The target was a Clostridium [ribosomal protein bS18]-alanine N-acetyltransferase.

Target sequence: MDNLSVENINENNIFGIEEISELSFHSPWSLESIKKELSNSYANYVVLKLQDKHIGFAGAWVIFDEAHITNIAIHPNYRGLGYSHIIMDALLEKCKNAGANSMTLEVRASNIAAQKLYEGYGFKVEGIRKNYYDNPKEDGYIMWKYDI

Starting nanobody, numbered sequentially along the chain: QVQLVESGGGLVQAGDSLRLSCAASGRTSSRSVMGWFRQALGKEREFVAVINGSGSRTYYTDSVKGRFTISRDNAKNTVYLQMNSLKPEDTAVYYCARRDRGPLREFLQGLGVDYWGQGTQVTVSS

The predicted pose of the binder on its target:
């Protein structure tokens, strides 16, 4: 808890994002892809740092007035400790400041924990995309939050 | 029933300009997102430009930024694509598209497009 901070994505914390991505996703981001988000004017990323360790990140593309969440991840060793709420609050505020008044995301139908987190933030399922995800093949839910 | 009809295509030389028009008929909505896509021979259709309902915000694919301008005239229910400094690589069939529902990210991928136009050919000779 001491020295907990939220940073914007930068040339130094991309390595932390890469590590968290490797530990969290079936198809982890390459460093080159993460670097592209640095130069993407529509990208809005936050990185959570505890002391000297990057422990989570989240991002969205804000296009027009819609925020489209791309990724949310917490380092496995720091999950279940409330850090997801800190990073969600930070991402929401950053997207509001970038001009968003709504937010949307995709989530696996089987990912009940993430869905409950999103529901707690006022997201609601508004669509289903059959076989949207691979490894394993699975439906994706489209969730929306309005009036952010 | 909404129909979208593109016009203004043609054969031009590199460096020239063209203005495409997309006239919509049927139900109008100043809140509908409109966009342009293009498909070169042997390639997949790709996003070019998008404009929000009021016309106040736009977004472009990188290869056309600074050269192409999307605009709209809601009184005429028409969307325009001003194409300046044309390059041979801009040669394609250009399609108008409309989104009424769904995430903008899907629309930019050519998914969740509610209405497509029939297309107009733009050919840029070197």
């Amino acid at each position: 808890m001491d020295n907990l901070s939220v940073e914007n994505i930068n040339e130094n914390n991309i390595f932390g994002i890469e590590e968290i991505s490797e530990l969290s996703f079936h198809s982890p981001w390459s460093l080159e892809s993460i670097k592209k988000e640095l130069s993407n004017s529509y990208a809005n990323y936050v990185v959570l740092k505890l002391q000297d360790k990057h422990i989570g990140f989240a991002g969205a593309w804000v296009i027009f007035d819609e925020a489209h969440i791309t990724n949310i991840a917490i380092h496995p060793n720091y999950r279940g400790l409330g850090y997801s709420h800190i990073i969600m609050d930070a991402l929401l505020e950053k997207c509001k400041n970038a001009g968003a008044n709504s937010m949307t995301l995709e989530v696996r139908a089987s990912n009940i924990a993430a869905q409950k987190l999103y529901e707690g933030y006022g997201f609601k399922v508004e669509g289903i995309r059959k076989n949207y995800y691979d490894n394993p093949k699975e439906d994706g839910y489209i969730m929306w939050k309005y009036d952010i | 029933q909404v129909q979208l009809v593109e016009s203004g295509g043609g054969l031009v030389q590199a460096g020239d300009s063209l203005r495409l028009s997309c006239a919509a008929s049927g139900r109008t909505s100043s809140r509908s997102v409109m966009g342009w896509f293009r498909q070169a021979l042997g390639k997949e259709r790709e996003f070019v430009a998008v404009i929000n309902g009021s016309g106040s915000r736009t977004y472009y694919t990188d290869s056309v930024k600074g050269r192409f301008t999307i605009s709209r005239d809601n009184a005429k229910n028409t969307v325009y694509l001003q194409m300046n400094s044309l390059k041979p690589e801009d040669t394609a069939v250009y399609y108008c598209a409309r989104r009424d529902r769904g995430p903008l990210r899907e629309f930019l991928q050519g998914l969740g497009v509610d209405y497509w136009g029939q297309g107009t050919q733009v050919t840029v000779s070197s």

Every structure and outcome here was computed, so "stronger" and "weaker" refer to predictions rather than measured affinities.

## Variant 1: R105Y

We began with R105Y in the nanobody's CDR3, a swap predicted to be deleterious. In the starting design, Arg105 lay against the target's His68 and formed a salt bridge with the target's Glu106. Tyrosine offered a ring but no positive charge, and the model could no longer place the nanobody with confidence. The starting design remained the incumbent.

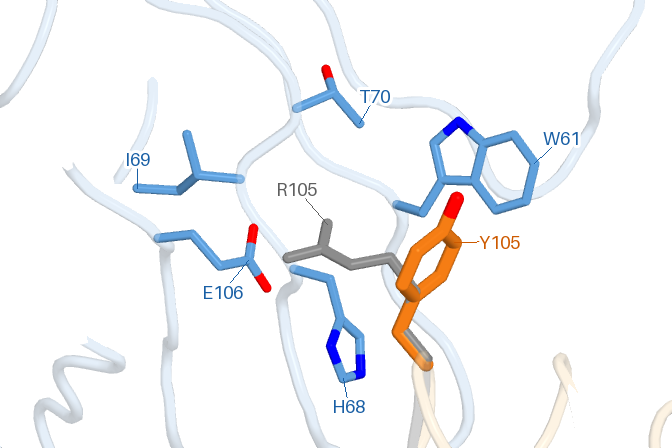
R105Y, laid onto the earlier design's pose near target His68 and Glu106, with the old side chain gray, the new one orange and target residues blue. Throughout, dashed lines are the polar contacts of just the one model drawn; some don't hold up in repeat predictions, and the text doesn't count them.

## Variant 2: V50D and R57Y

Next came V50D and R57Y, both in CDR2, and this variant was expected to be a weaker binder. The nanobody's Val50 and Arg57 had both rested on the target's Phe64, with Arg57 also hydrogen bonding to its backbone. No reliable pose emerged after the swaps. A carboxylate is generally a poor partner for a phenyl ring, but either change could have been responsible.

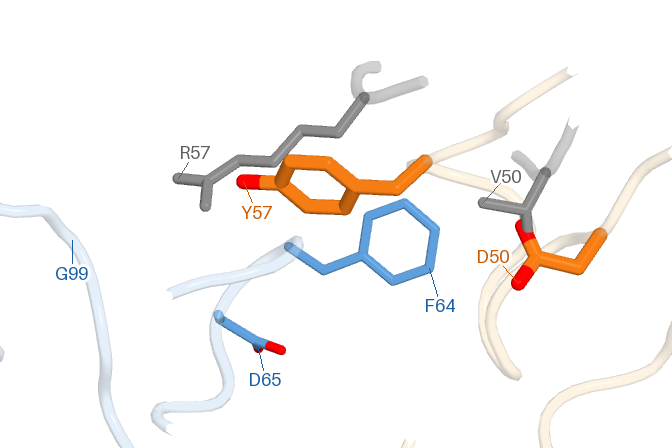
V50D and R57Y, shown with target Phe64 and Asp65.

## Variant 3: R57G and R99G

Combining R57G in CDR2 with R99G in CDR3 was predicted to be deleterious. Glycine has no side chain, so it could replace neither Arg57's hold on the target's Phe64 nor Arg99's salt bridge to the target's Glu66. The binding geometry became uncertain, and we could not tell which arginine mattered more.

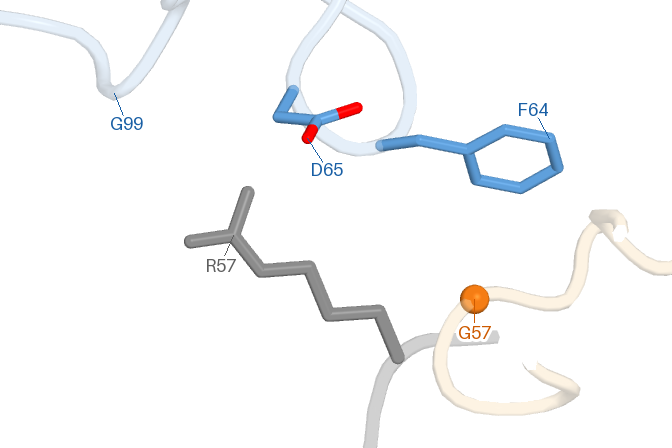
R57G, shown with target Phe64 and Asp65.

## Variant 4: R105T

With R105T, we had a nanobody expected to bind more weakly than the incumbent. Threonine is short, branched and neutral. It probably could not reach across the target's His68 toward the acidic Glu106 as arginine had, though without a trustworthy pose that remained an inference.

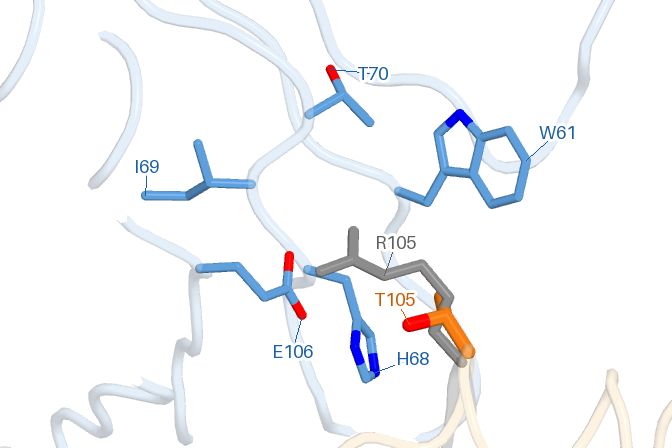
R105T, shown with target Trp61, His68, Thr70 and Glu106.

## Variant 5: R105H

What about R105H? The prediction was that this swap was deleterious too. Histidine is often grouped with the basic residues, but it is mostly uncharged at neutral pH and much shorter than arginine. It apparently made a poor substitute beside the target's His68 and Glu106, and no well-defined complex was found.

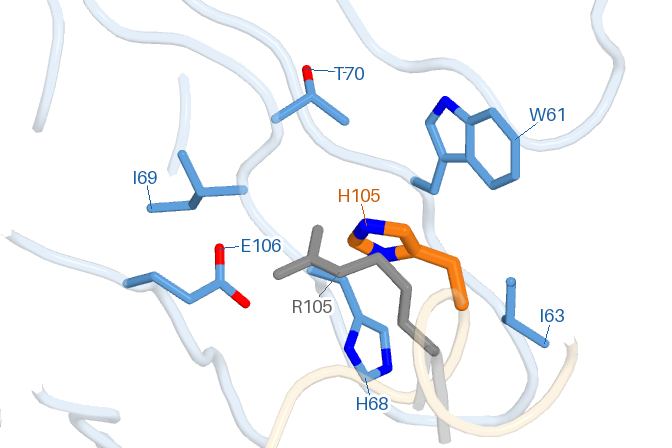
R105H, shown with target Trp61, Ile63, His68 and Glu106.

## Variant 6: P103I and R105F

Two CDR3 swaps, P103I and R105F, together gave an expected weaker binder. The nanobody's Pro103 had nestled against the target's Thr104, Ile142 and Trp144. Isoleucine kept that position hydrophobic, while phenylalanine removed the charge at 105, and the docking became unreliable. Since replacing Arg105 alone had already had that effect, we learned little about isoleucine.

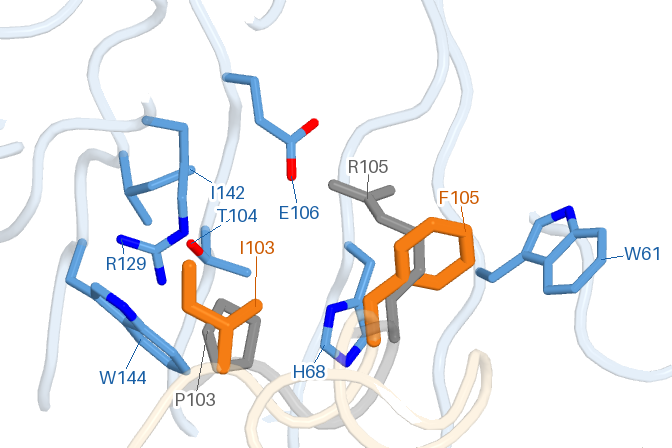
P103I and R105F, laid onto the earlier design's pose near target His68, Glu106, Ile142 and Trp144.

## Variant 7: V33L

Over in CDR1, V33L was predicted to be deleterious. The nanobody's Val33 had only grazed the target's Phe64, yet with leucine the model lost confidence in the complex. So faint a contact did not explain the result, although the larger side chain may have crowded its neighbours.

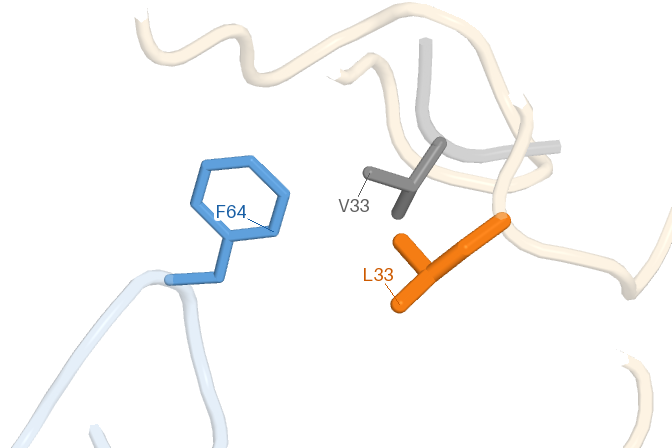
V33L, shown with target Phe64.

## Variant 8: R57I

R57I, made by itself in CDR2, yielded a variant expected to be a weaker binder. Isoleucine could supply hydrophobic surface to the target's Phe64, but it lacked arginine's reach and could not donate a side-chain hydrogen bond to that residue's backbone. The placement was again uncertain, which suggested that this position needed more than a greasy side chain.

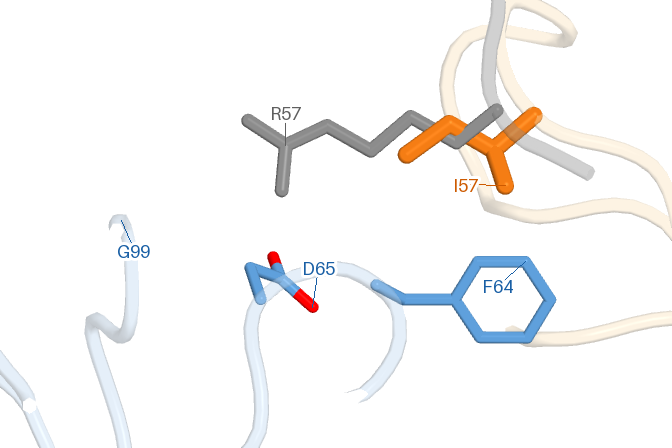
R57I, shown with target Phe64 and Asp65.

## Variant 9: R105A

Then we came to R105A, which was predicted to be deleterious. A methyl group left little to lay against the target's His68 and no charge to offer the target's Glu106, and no convincing pose resulted. Small, polar and aromatic replacements had now all fared worse than arginine, and the starting design was still the incumbent.

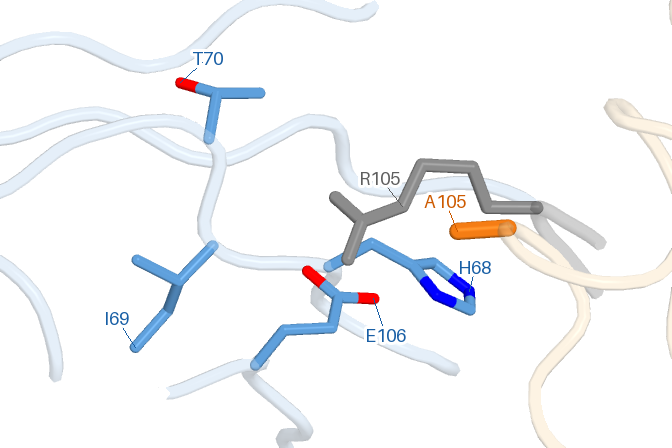
R105A, shown with target His68, Thr70 and Glu106.

## Variant 10: V50I

The CDR2 swap V50I was predicted to be beneficial. Isoleucine sat against the target's Phe64, just as valine had, and the nanobody's Leu104 picked up a packing contact with the target's Glu66. The extra carbon probably filled the space beside the ring a little better while keeping valine's branched, nonpolar character. This variant became the incumbent.

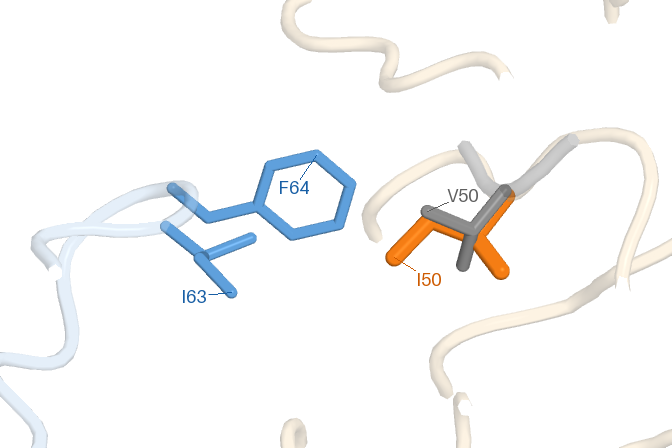
V50I, shown with target Ile63 and Phe64.

## Variant 11: Y59D and Q109M

On that background came Y59D in CDR2 and Q109M in CDR3, and the result was expected to be a stronger binder. In the incumbent, Tyr59 had touched the target's Tyr42, Ile63 and Phe64. Aspartate kept only the contact with Tyr42 but added a hydrogen bond to it, a natural pairing for a carboxylate and a phenol. Neither glutamine nor methionine at 109 made lasting contact with the target.

Elsewhere, the nanobody's Leu108 met the target's Ile63, and its Arg105 settled against the target's Trp61 while giving up the salt bridge to Glu106. That bridge was evidently dispensable here. Aspartate was the more visible contributor, but the swaps were never separated, and both were carried forward.

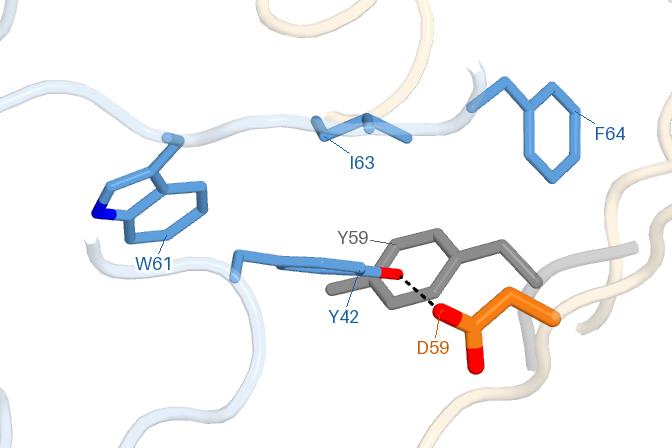
Y59D, shown with target Tyr42, Ile63 and Phe64.

## Variant 12: R101L and L104F

For R101L with L104F, both in CDR3, the prediction was a strongly deleterious effect. Arg101 had made no consistent contact, whereas Leu101 touched the target's Ile142 and used its backbone to hydrogen bond with the target's Arg129. Leu104 had packed against the target's Ile63 and Phe64, with a backbone hydrogen bond to Glu66. Phe104 lost Phe64, and its backbone bonded to the target's His68 instead.

The whole pose moved. The nanobody's Arg31 found the target's Tyr146, but Arg57 lost its hydrogen bond to Phe64, Asp59 stopped packing against Tyr42, and Pro103 traded the target's Thr104 for Glu106. Perhaps the bulkier ring displaced the loop, though Leu101 could also have done so. We kept the incumbent.

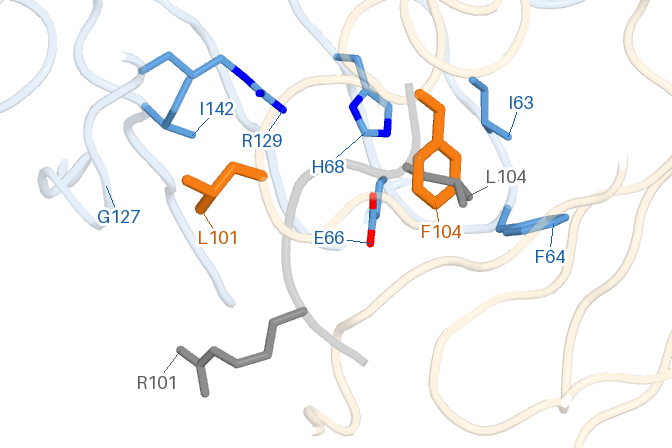
R101L and L104F, shown with target Ile63, Phe64, Glu66, His68, Arg129 and Ile142.

## Variant 13: D59N and P103W

The variant carrying D59N in CDR2 and P103W in CDR3 was expected to be a weaker binder. Asn59 left the target's Tyr42 and hydrogen bonded to the backbone of Phe64, while the nanobody's Arg57 lost its own bond there. Trp103 stayed against the target's Ile142 and Trp144 but exchanged Thr104 for Arg129.

New contacts appeared, including the nanobody's Phe47 with the target's Tyr42. However, the target's Glu66 lost both its salt bridge with Arg99 and its hydrogen bond with the Leu104 backbone. Those losses plausibly outweighed the gains, but neither swap could be singled out, and neither was kept.

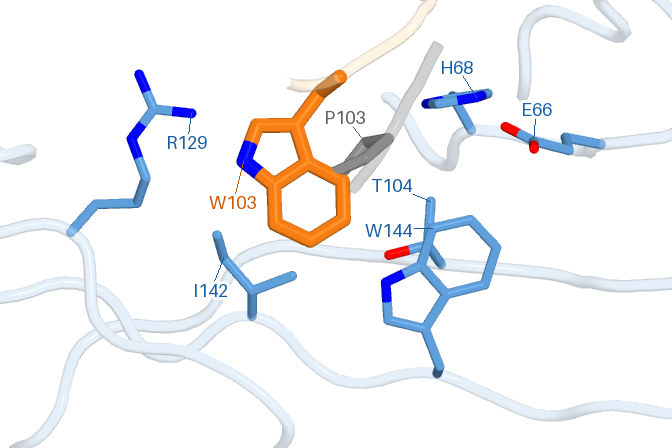
P103W, shown with target Thr104, Arg129, Ile142 and Trp144.

## Variant 14: R105Q

R105Q in CDR3 was predicted to be markedly deleterious. Glutamine retained arginine's packing against the target's Trp61 and His68, and even added a hydrogen bond to His68. Nearby, though, the nanobody's Pro103 came away from the target's Ile142 and Trp144. Arginine's length and charge may have helped seat the whole loop, which would fit the results for every other replacement at 105. The incumbent stood.

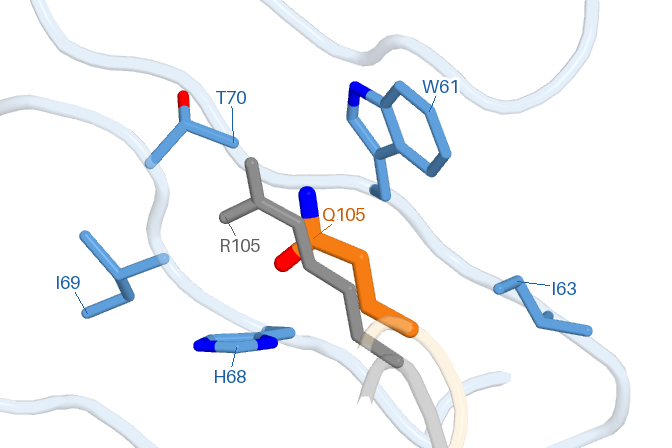
R105Q, shown with target Trp61, His68 and Thr70.

## Variant 15: P103R

With P103R in CDR3, the nanobody was expected to be a stronger binder. Arginine preserved proline's packing against the target's Thr104, Ile142 and Trp144. It also reached the target's His68 and Glu106, hydrogen bonding to His68 and Thr104 and forming a salt bridge with Glu106.

A long hydrocarbon stem with a charged tip seemed well matched to this partly hydrophobic, partly acidic patch, even with the target's positive Arg129 close by. The swap was kept.

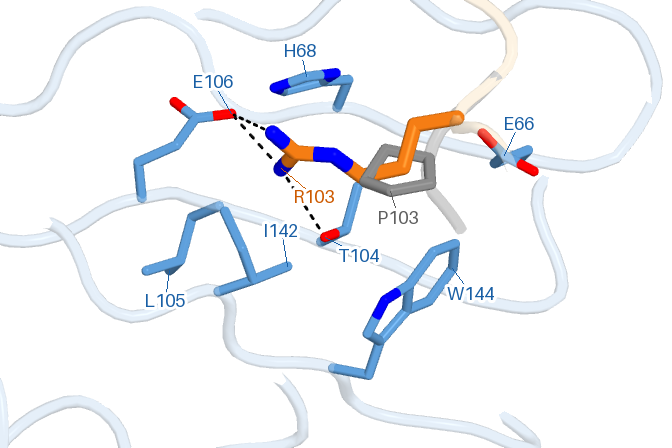
P103R, shown with target His68, Thr104, Glu106, Ile142 and Trp144.

## What the target wanted

Variant 15 was the best design overall. It carried V50I, Y59D, Q109M and P103R, had a confidently modelled interface, and was expected to be a much stronger binder than the starting nanobody.

Final sequence: QVQLVESGGGLVQAGDSLRLSCAASGRTSSRSVMGWFRQALGKEREFVAIINGSGSRTDYTDSVKGRFTISRDNAKNTVYLQMNSLKPEDTAVYYCARRDRGRLREFLMGLGVDYWGQGTQVTVSS

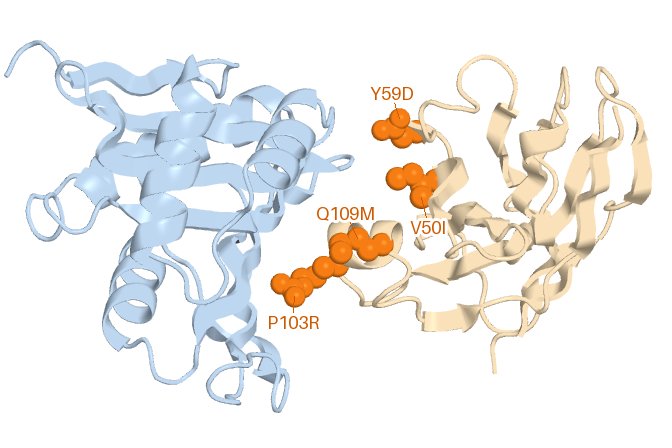
The whole final complex, with the target pale blue, the nanobody pale orange and side chains that differ from the start as orange spheres.

Around the target's exposed Phe64, the predictions favored close packing by the nanobody's Val33, Ile50, Asn52, Arg57 and Leu104. A branched hydrophobic residue suited position 50, and arginine remained preferred at 57, although its hydrogen bond was absent from the final model. At the target's Tyr42, they favored a hydrogen-bonding Asp59, tested only alongside Met109, with the nanobody's Leu108 packing nearby.

Along the target's strands, they favored long, positive side chains in CDR3. The nanobody's Arg99 paired with Glu66, its Arg103 linked the Ile142 and Trp144 patch to Glu106, and its Arg105 lay across Trp61, His68 and Thr70. The nanobody's own Glu106 paired with the target's Arg129, and its Leu104 backbone bonded to the target's Glu66.

The predictions argued against replacing Arg105, putting isoleucine at 57, or enlarging Val33 to leucine. Aspartate at 50, glycine at 99, and large aromatic rings at 103 or 104 also appeared in designs predicted to be weaker, but only alongside other swaps. Above all, they discouraged gaining new contacts at the cost of the established hold on the target's Phe64, Glu66, Ile142 and Trp144.